# Nanobody design against a surface-adhesin E family protein

The site on this surface-adhesin E family protein from Crenobacter sp. SG2303 poses a problem of mixed chemistry. Its strands carry many nonpolar side chains, while the adjoining loops present amides, prolines and acidic groups. A binder has to cover the greasy surface without stripping water from polar groups and leaving them unpaired.

The target sequence, which may be one domain of the protein: MKTWYLIALATVAAPALASPSHWQTAGKTNNGNIVQVDSANMSSDGDVIHARLRVEYKPPVTVGKIGLVSSMHIDAAFRCRTMETSARQLVMYHDERKNDVALREDLPPDGFGQEPDGSIGDIALHYLCRGYATP

The starting nanobody: QVQLVESGGRLVQTGGSLRLSCAASGDINSDYLIGWFRQAPGKEREFVAAIPVSGGRTYYADSVAGRFTISRDNAKNTVALQMNSLKPEDTAIYYCAAMFRYFNRARTEYWGQGTQVTVSS

A model of the two together, with the target as the first chain:
Amino acid sequence: MKTWYLIALATVAAPALASPSHWQTAGKTNNGNIVQVDSANMSSDGDVIHARLRVEYKPPVTVGKIGLVSSMHIDAAFRCRTMETSARQLVMYHDERKNDVALREDLPPDGFGQEPDGSIGDIALHYLCRGYATP
Amino acid sequence: QVQLVESGGRLVQTGGSLRLSCAASGDINSDYLIGWFRQAPGKEREFVAAIPVSGGRTYYADSVAGRFTISRDNAKNTVALQMNSLKPEDTAIYYCAAMFRYFNRARTEYWGQGTQVTVSS
């Protein structure tokens, strides 16, 4: 029995050898979740920015049988010319401070997609792309 | 725990209309979409339509766009699927689903038990 999918193929992700994170608040979703961007671990290639997001759920959210999730990290690409995103990996935490991982999912690079207004991706795009001039 | 209960499935003739309802209870927040999947005999379960709990853009499979309308009744915490111009290929068990949205993807976390829709020639 299949679940709702946008994309389904495997990808290879190298382990991150990261500087300590430096979380910058990018905004809040309409229901008050805090969206942050790791300014210490960003790169760009033309109009595409690669970055890690952190989402803090206010309050924590129950995600089916995964259980209670307080925060999530997302490694993604952000295309500023079209204002689209492409996720590469996510990690959901029961408790990030204790490194209590609820789910880790590597995502195949499936192309770029639009983000609804006020979504996590929309907030991140507007933050990351604020210096990018559209033609 | 979230529970989803569908109602409204029945026999209708080609060209007819039908309204399905899904009553949702439990801990669903604005990070979810509620929607409909369907499964015809011998086929895989397929997406039909979804509406964010937070409101905003609705989503439809191409095969039903323009014929089906999804809506949410905030007062009763129910989601409805209005199905117009029904065709025999719309015959299926229709499942209500609650999908947790993360980024540009959604993962179905809860299913209802389904309601049968039969469209006769």
């Amino acid at each position: 029995m299949k679940t709702w999918y946008l994309i389904a193929l495997a990808t290879v992700a190298a382990p991150a050898l990261a500087s300590p994170s430096h979380w910058q608040t990018a905004g809040k979703t309409n229901n008050g979740n805090i969206v942050q961007v790791d300014s210490a671990n960003m790169s760009s290639d033309g109009d595409v920015i690669h970055a890690r997001l952190r989402v803090e759920y206010k309050p924590p959210v129950t995600v089916g049988k995964i259980g209670l999730v307080s925060s999530m990290h997302i490694d993604a690409a952000f295309r500023c010319r079209t204002m689209e995103t492409s996720a590469r990996q996510l990690v959901m935490y029961h408790d990030e401070r204790k490194n209590d991982v609820a789910l880790r999912e590597d995502l195949p690079p499936d192309g770029f997609g639009q983000e609804p207004d006020g979504s996590i991706g929309d907030i991140a795009l507007h933050y990351l792309c604020r210096g990018y001039a559209t033609p | 725990q979230v529970q989803l209960v569908e109602s409204g499935g029945r026999l209708v003739q080609t060209g007819g209309s039908l309204r399905l309802s899904c009553a949702a209870s439990g801990d669903i927040n604005s990070d979810y979409l509620i929607g409909w999947f369907r499964q015809a005999p011998g086929k895989e379960r397929e997406f039909v339509a979804a509406i964010p709990v937070s409101g905003g853009r609705t989503y439809y499979a191409d095969s039903v766009a323009g014929r089906f309308t999804i809506s949410r009744d905030n007062a009763k915490n129910t989601v409805a699927l209005q199905m117009n111009s029904l065709k025999p290929e719309d015959t299926a068990i229709y499942y209500c689903a609650a999908m947790f949205r993360y980024f540009n993807r959604a993962r179905t976390e809860y299913w209802g038990q389904g309601t049968q829709v039969t469209v006769s020639s």

All structures and shifts in binding described here come from computation, not from experiment. Numbering runs sequentially along each chain and follows no antibody scheme. Target residues are always labelled as such, and all others belong to the binder. Each mutant is made from, and compared with, the best design so far, called the template. The first template meets the target through its CDR1 and CDR3 loops.

## 1. Positions 27 and 102

Changing D to N at position 27 and Y to W at position 102 is predicted to be tolerated, with no real gain, so the template stays. In CDR3, Y102 lies against target M72, L90 and M92. W102 keeps the first two and trades target M92 for L107, suggesting that another aromatic ring can cover this nonpolar patch. Nearby, N104 moves its hydrogen bond from the backbone of target T85 to that of target Q114. Position 27 in CDR1 gives up only a glancing contact with target T62.

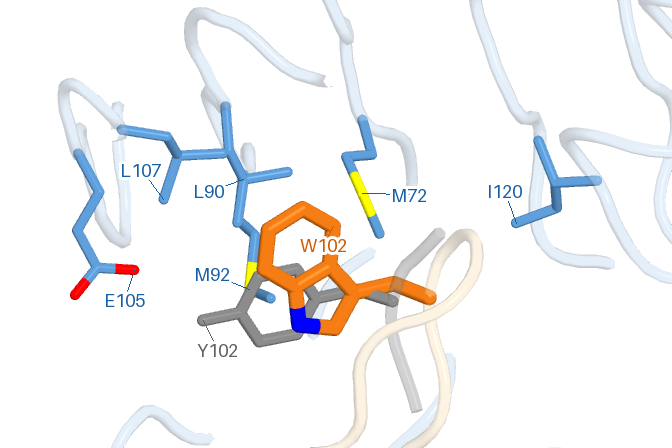
Y to W at position 102, with the old side chain in gray, the new one in orange, and target residues including M72, L90, M92 and L107 in blue. These views use one predicted model apiece and draw its polar contacts as dashes; some don't hold up in repeat predictions, and the text doesn't count them.

## 2. Positions 101 and 102

With R to K at position 101 and Y to L at position 102, the mutant ranks worse. R101 only grazes target P116, whereas K101 forms a salt bridge with target E115. L102 touches target I74 and L90 but loses both methionines that tyrosine reaches, and F100 parts from target Y57. The loss of the broad ring may outweigh the new charge pair, though the two changes are not tested separately.

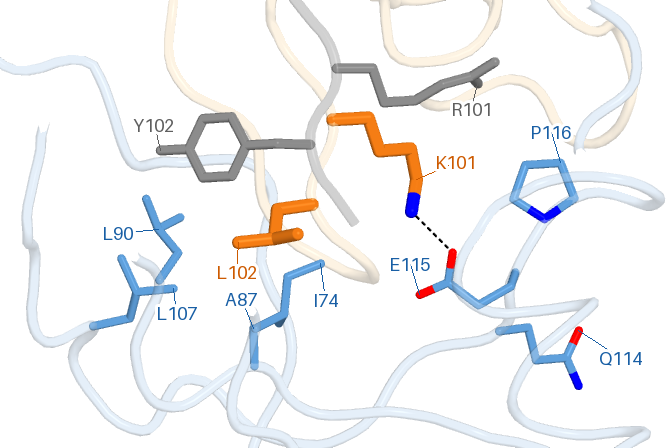
Y to L at position 102 and R to K at position 101, near target I74, L90, E115 and P116.

## 3. Positions 32 and 102

Pairing Y to D at position 32 with Y to L at position 102 is predicted to be severely damaging. The mutant cannot be placed reliably on the target, so only the old contacts offer clues. Y32 in CDR1 hydrogen bonds to the backbone of target T62 and G64. Aspartate is shorter and normally cannot donate a side-chain hydrogen bond, so the pair plausibly weakens CDR1 and CDR3 at once.

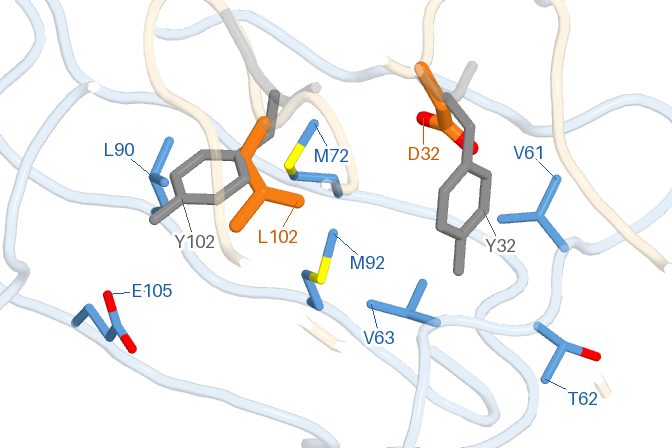
Y to L at position 102 and Y to D at position 32, with target V61, T62, M72, L90 and M92.

## 4. Positions 105 and 108

The changes R to D at position 105 and T to I at position 108 are expected to reduce affinity. R105 in CDR3 rests on target L107, hydrogen bonds to the backbone of target P108 and forms a salt bridge with target D110. D105 keeps none of this, and its negative charge is a poor match for an acidic neighbour. Position 108 makes no lasting contact either way, leaving 105 the likelier cause.

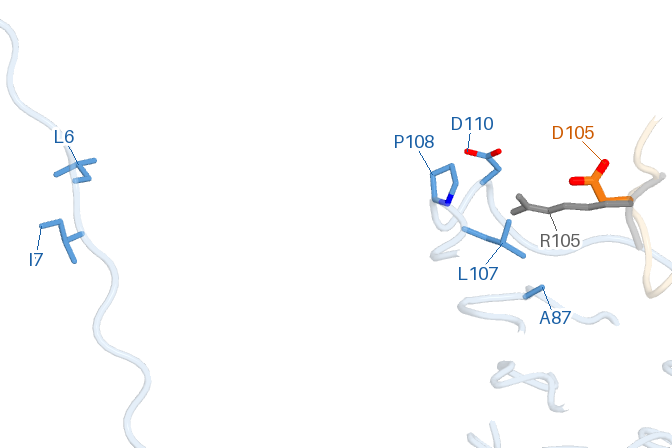
R to D at position 105, with target L107, P108 and D110.

## 5. Positions 100 and 105

A mutant carrying F to M at position 100 and R to I at position 105 ranks far lower. No trustworthy binding mode emerges. In the template, F100 of CDR3 sits among target Y57, V61, V63 and M92. Methionine is nonpolar too but lacks a rigid, flat face, and isoleucine cannot pair with target D110. Either loss may contribute.

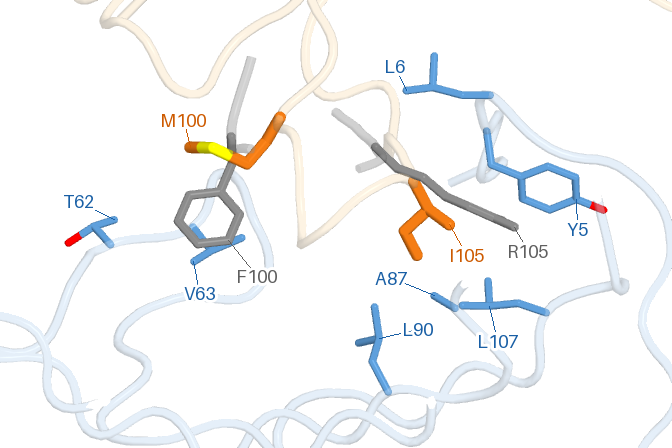
R to I at position 105 and F to M at position 100, with target V63, A87, L90 and L107.

## 6. Positions 31 and 32

Changing D to R at position 31 and Y to S at position 32 gives a design that is greatly inferior by the score. Its placement is too uncertain to read contacts from. D31 ordinarily hydrogen bonds to target N31 and N33 and leans on target Y57. A long arginine probably fits that arrangement poorly, while serine may fall short of the target backbone that Y32 reaches.

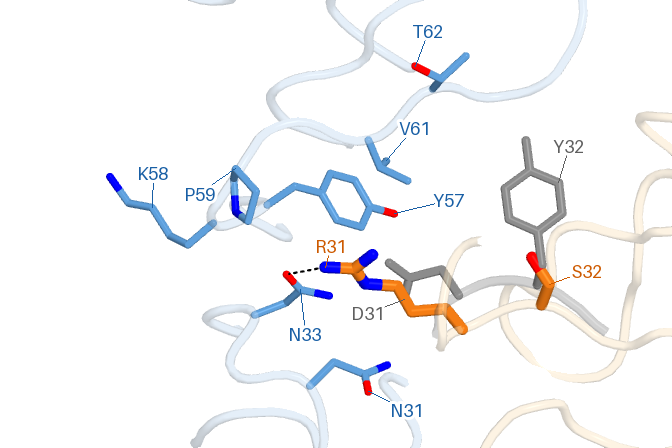
D to R at position 31 and Y to S at position 32, with target N31, N33, Y57, V61 and T62.

## 7. Positions 103 and 107

Together, F to W at position 103 and R to S at position 107 are expected to reduce affinity sharply. The modelled complex is again unreliable. F103 of CDR3 occupies a largely nonpolar pocket lined by target L53, I74, A76, F78, T85, A87 and G121, and tryptophan may be too bulky for it. However, the mutant also removes R107, which lies against target I66, so crowding remains an inference.

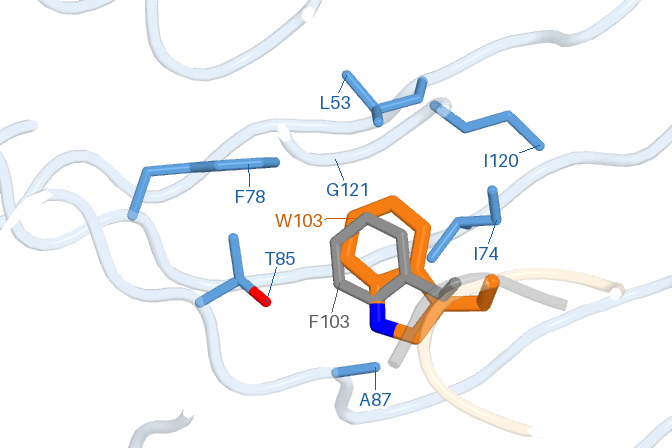
F to W at position 103, with target L53, I74, F78, T85 and A87.

## 8. Positions 101 and 109

The combination of R to Y at position 101 and E to L at position 109 is predicted to be advantageous, and this mutant becomes the template. Where arginine hardly engages, Y101 hydrogen bonds to target E115 and rests against target P116, a natural partner for an aromatic ring. L109 touches target V63 and G64 as glutamate does, but without bringing a charge to a nonpolar surface. Either CDR3 change could account for the gain.

Elsewhere, Y59 in CDR2 now meets target P116 and F103 reaches target I120, while R105 loses its hydrogen bond to the target backbone.

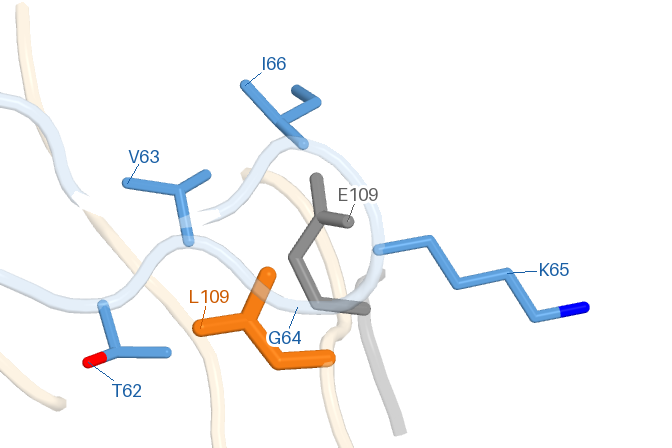
E to L at position 109, beside target V63, G64 and I66.

## 9. Positions 105 and 107

With R to G at position 105 and R to K at position 107, the mutant ranks lower than the new template. Glycine forfeits both the packing against target L107 and the salt bridge to target D110. In this template R107 pairs with target E105 as well as touching target I66, and lysine preserves only the charge pair. Both arginines thus appear to supply packing surface along with charge.

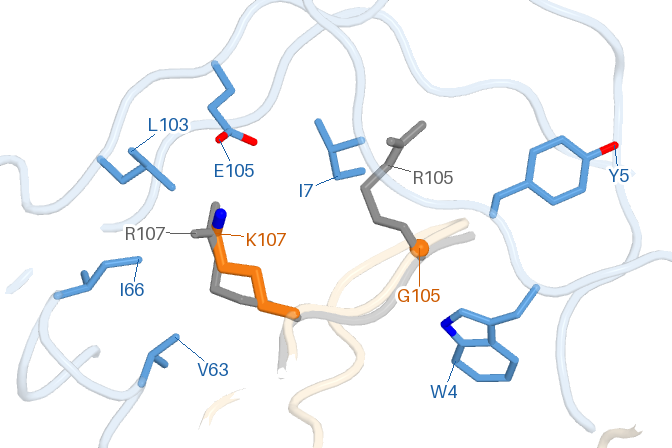
R to K at position 107 and R to G at position 105, with target V63, I66, L103 and E105.

## 10. Positions 32 and 59

Changing Y to S at position 32 and Y to V at position 59 is predicted to be damaging. Y32 here lies on target V61 and hydrogen bonds to the backbone of target T62, while Y59 touches target P116. Neither smaller replacement holds a contact, presumably for lack of reach. N29 picks up a hydrogen bond to the backbone of target T62, but that apparently does not compensate.

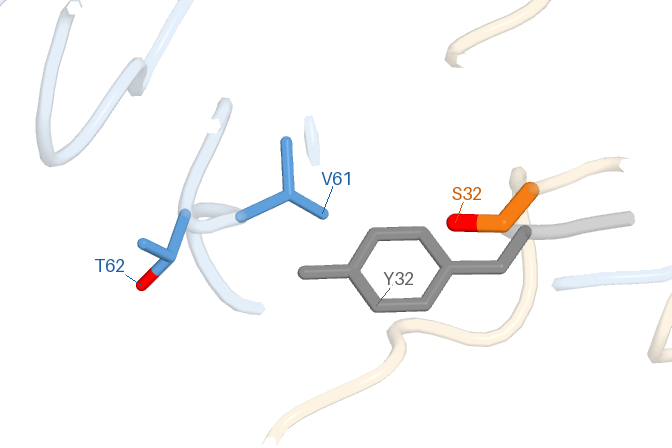
Y to S at position 32, beside target V61 and T62.

## 11. Positions 59 and 100

The mutant with Y to M at position 59 and F to W at position 100 ranks about level with the template and is not carried forward. W100 retains target Y57, V61 and V63 and adds target M92, so this patch seems to have room for a larger ring. M59 loses target P116, while R57 gains a salt bridge to target D117. Gains may be offsetting losses, or Y59 may matter little, which would point to Y32 as the main loss in mutant 10.

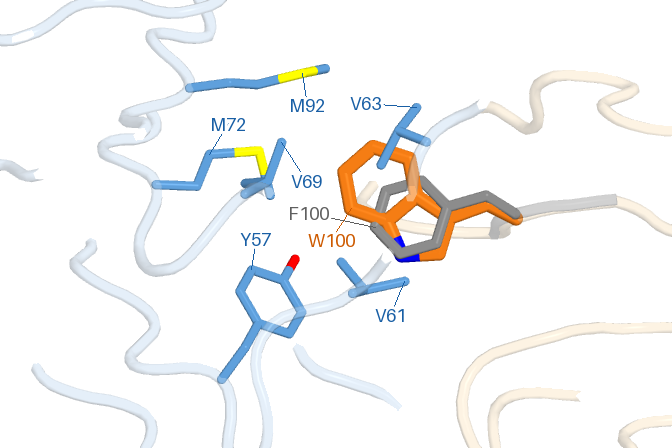
F to W at position 100, among target Y57, V61, V63 and M92.

## 12. Positions 100 and 102

Combining F to L at position 100 with Y to N at position 102 makes the design rank far worse. The prediction settles on no dependable complex. The original rings cover adjoining surfaces, target Y57, V61 and V63 for F100 and target M72, L90 and M92 for Y102. A smaller leucine and a polar asparagine probably cannot cover them, in keeping with the earlier declines when either ring is removed.

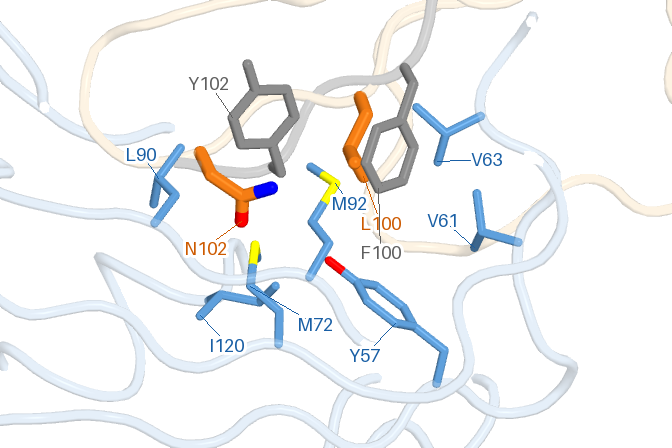
Y to N at position 102 and F to L at position 100, with target Y57, V61, V63, M72, L90 and M92.

## 13. Positions 29 and 55

With N to S at position 29 and G to D at position 55, the mutant is superior by the score and becomes the template. N29 lies against target V61, which S29 only brushes. D55 in CDR2 just reaches target N30, where glycine has no stable contact. S30 also regains a hydrogen bond to target N31 that it lost in mutant 8. These small shifts do not clearly explain the improvement.

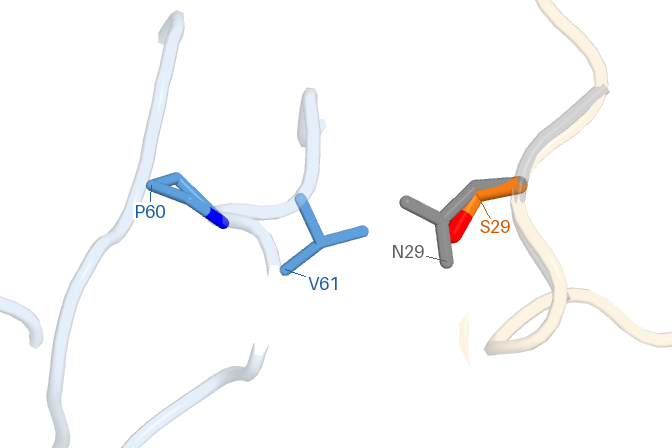
N to S at position 29, beside target P60 and V61.

## 14. Positions 34 and 57

Changing I to M at position 34 and R to S at position 57 is expected to leave affinity about the same, and the template is kept. Neither position 34 in CDR1 nor position 57 in CDR2 consistently touches the target, before or after. A new contact between S54 and target N31 brings no evident benefit.

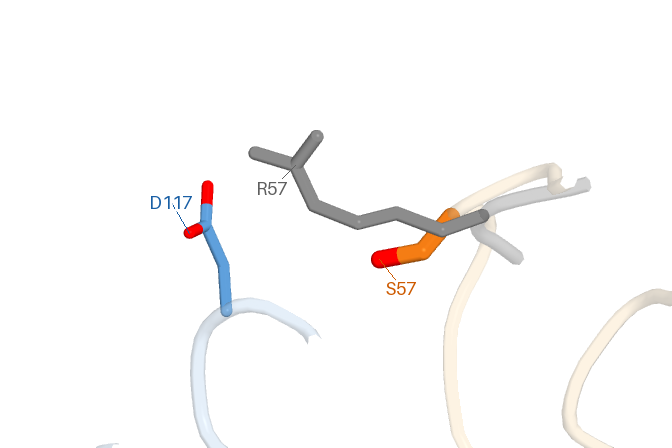
R to S at position 57, with target D117.

## 15. Positions 54 and 103

The pair S to G at position 54 and F to L at position 103 is predicted to be tolerated, without displacing the template. Position 54 in CDR2 skims target N31 in both forms. L103 keeps target I74, T85, A87 and I120 but no longer reaches target L53, A76, F78 or G121, and Y102 loses target M92. Partly filling the pocket with a nonpolar side chain seems to be enough.

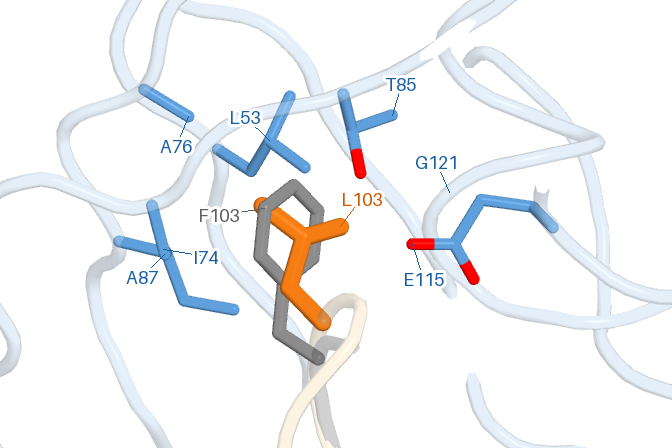
F to L at position 103, with target L53, I74, A76, T85 and A87.

## 16. Positions 57 and 103

A mutant with R to S at position 57 and F to L at position 103 ranks neither clearly higher nor lower, so the template stands. Position 57 remains out of contact, and L103 has the same partners as in mutant 15. In both mutants R105 recovers its hydrogen bond to the backbone of target P108, which may offset some lost packing. The same result with a different companion change strengthens the case that leucine is acceptable here.

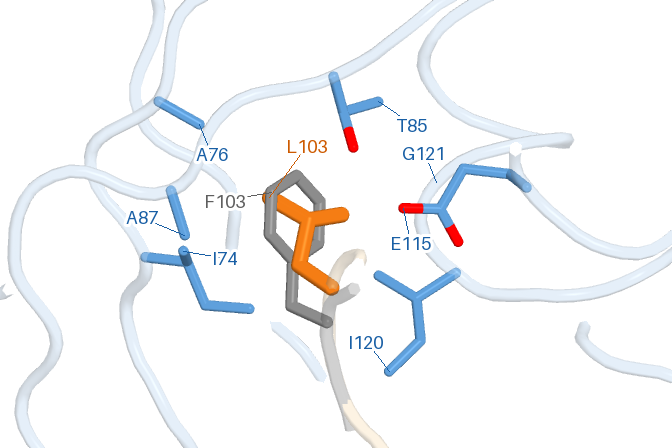
F to L at position 103, with target I74, T85, A87 and I120.

## The resulting design

Mutant 13 is the best design overall. It carries N to S at position 29, G to D at position 55, R to Y at position 101 and E to L at position 109. It ranks far better than the starting nanobody, and its interface is predicted with moderate confidence.

Its sequence: QVQLVESGGRLVQTGGSLRLSCAASGDISSDYLIGWFRQAPGKEREFVAAIPVSDGRTYYADSVAGRFTISRDNAKNTVALQMNSLKPEDTAIYYCAAMFYYFNRARTLYWGQGTQVTVSS

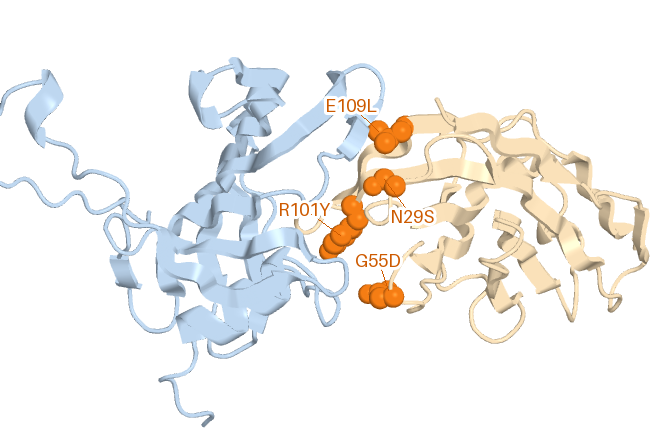
The whole final complex, with the target in pale blue, the binder in pale orange and the side chains that differ from the start as orange spheres.

## What this target wants from a binder

The predictions favor a nonpolar CDR3 core with polar contacts around it, although paired changes make each single-position preference an inference. Aromatic rings suit the target's strands: F or W at position 100, and Y or W at position 102. The pocket around target I74 and A87 accepts F or L from position 103. The better designs also have Y101 against target E115 and P116, together with L109 against target V63 and G64.

Around that core, the predictions favor keeping R105 and R107 opposite target D110 and E105, D31 beside target N31 and N33, and Y32 along target V61 and T62. S29 and D55 are favored as a pair for unclear reasons, while positions 27, 34, 54 and 57 appear permissive.

The changes to avoid, by these predictions, are non-aromatic residues at 100 or 102, short side chains at 32, and loss of the arginine at 105. Tryptophan at 103, arginine at 31 and replacements for R107 are also suspect, though each appears only alongside another potentially costly change.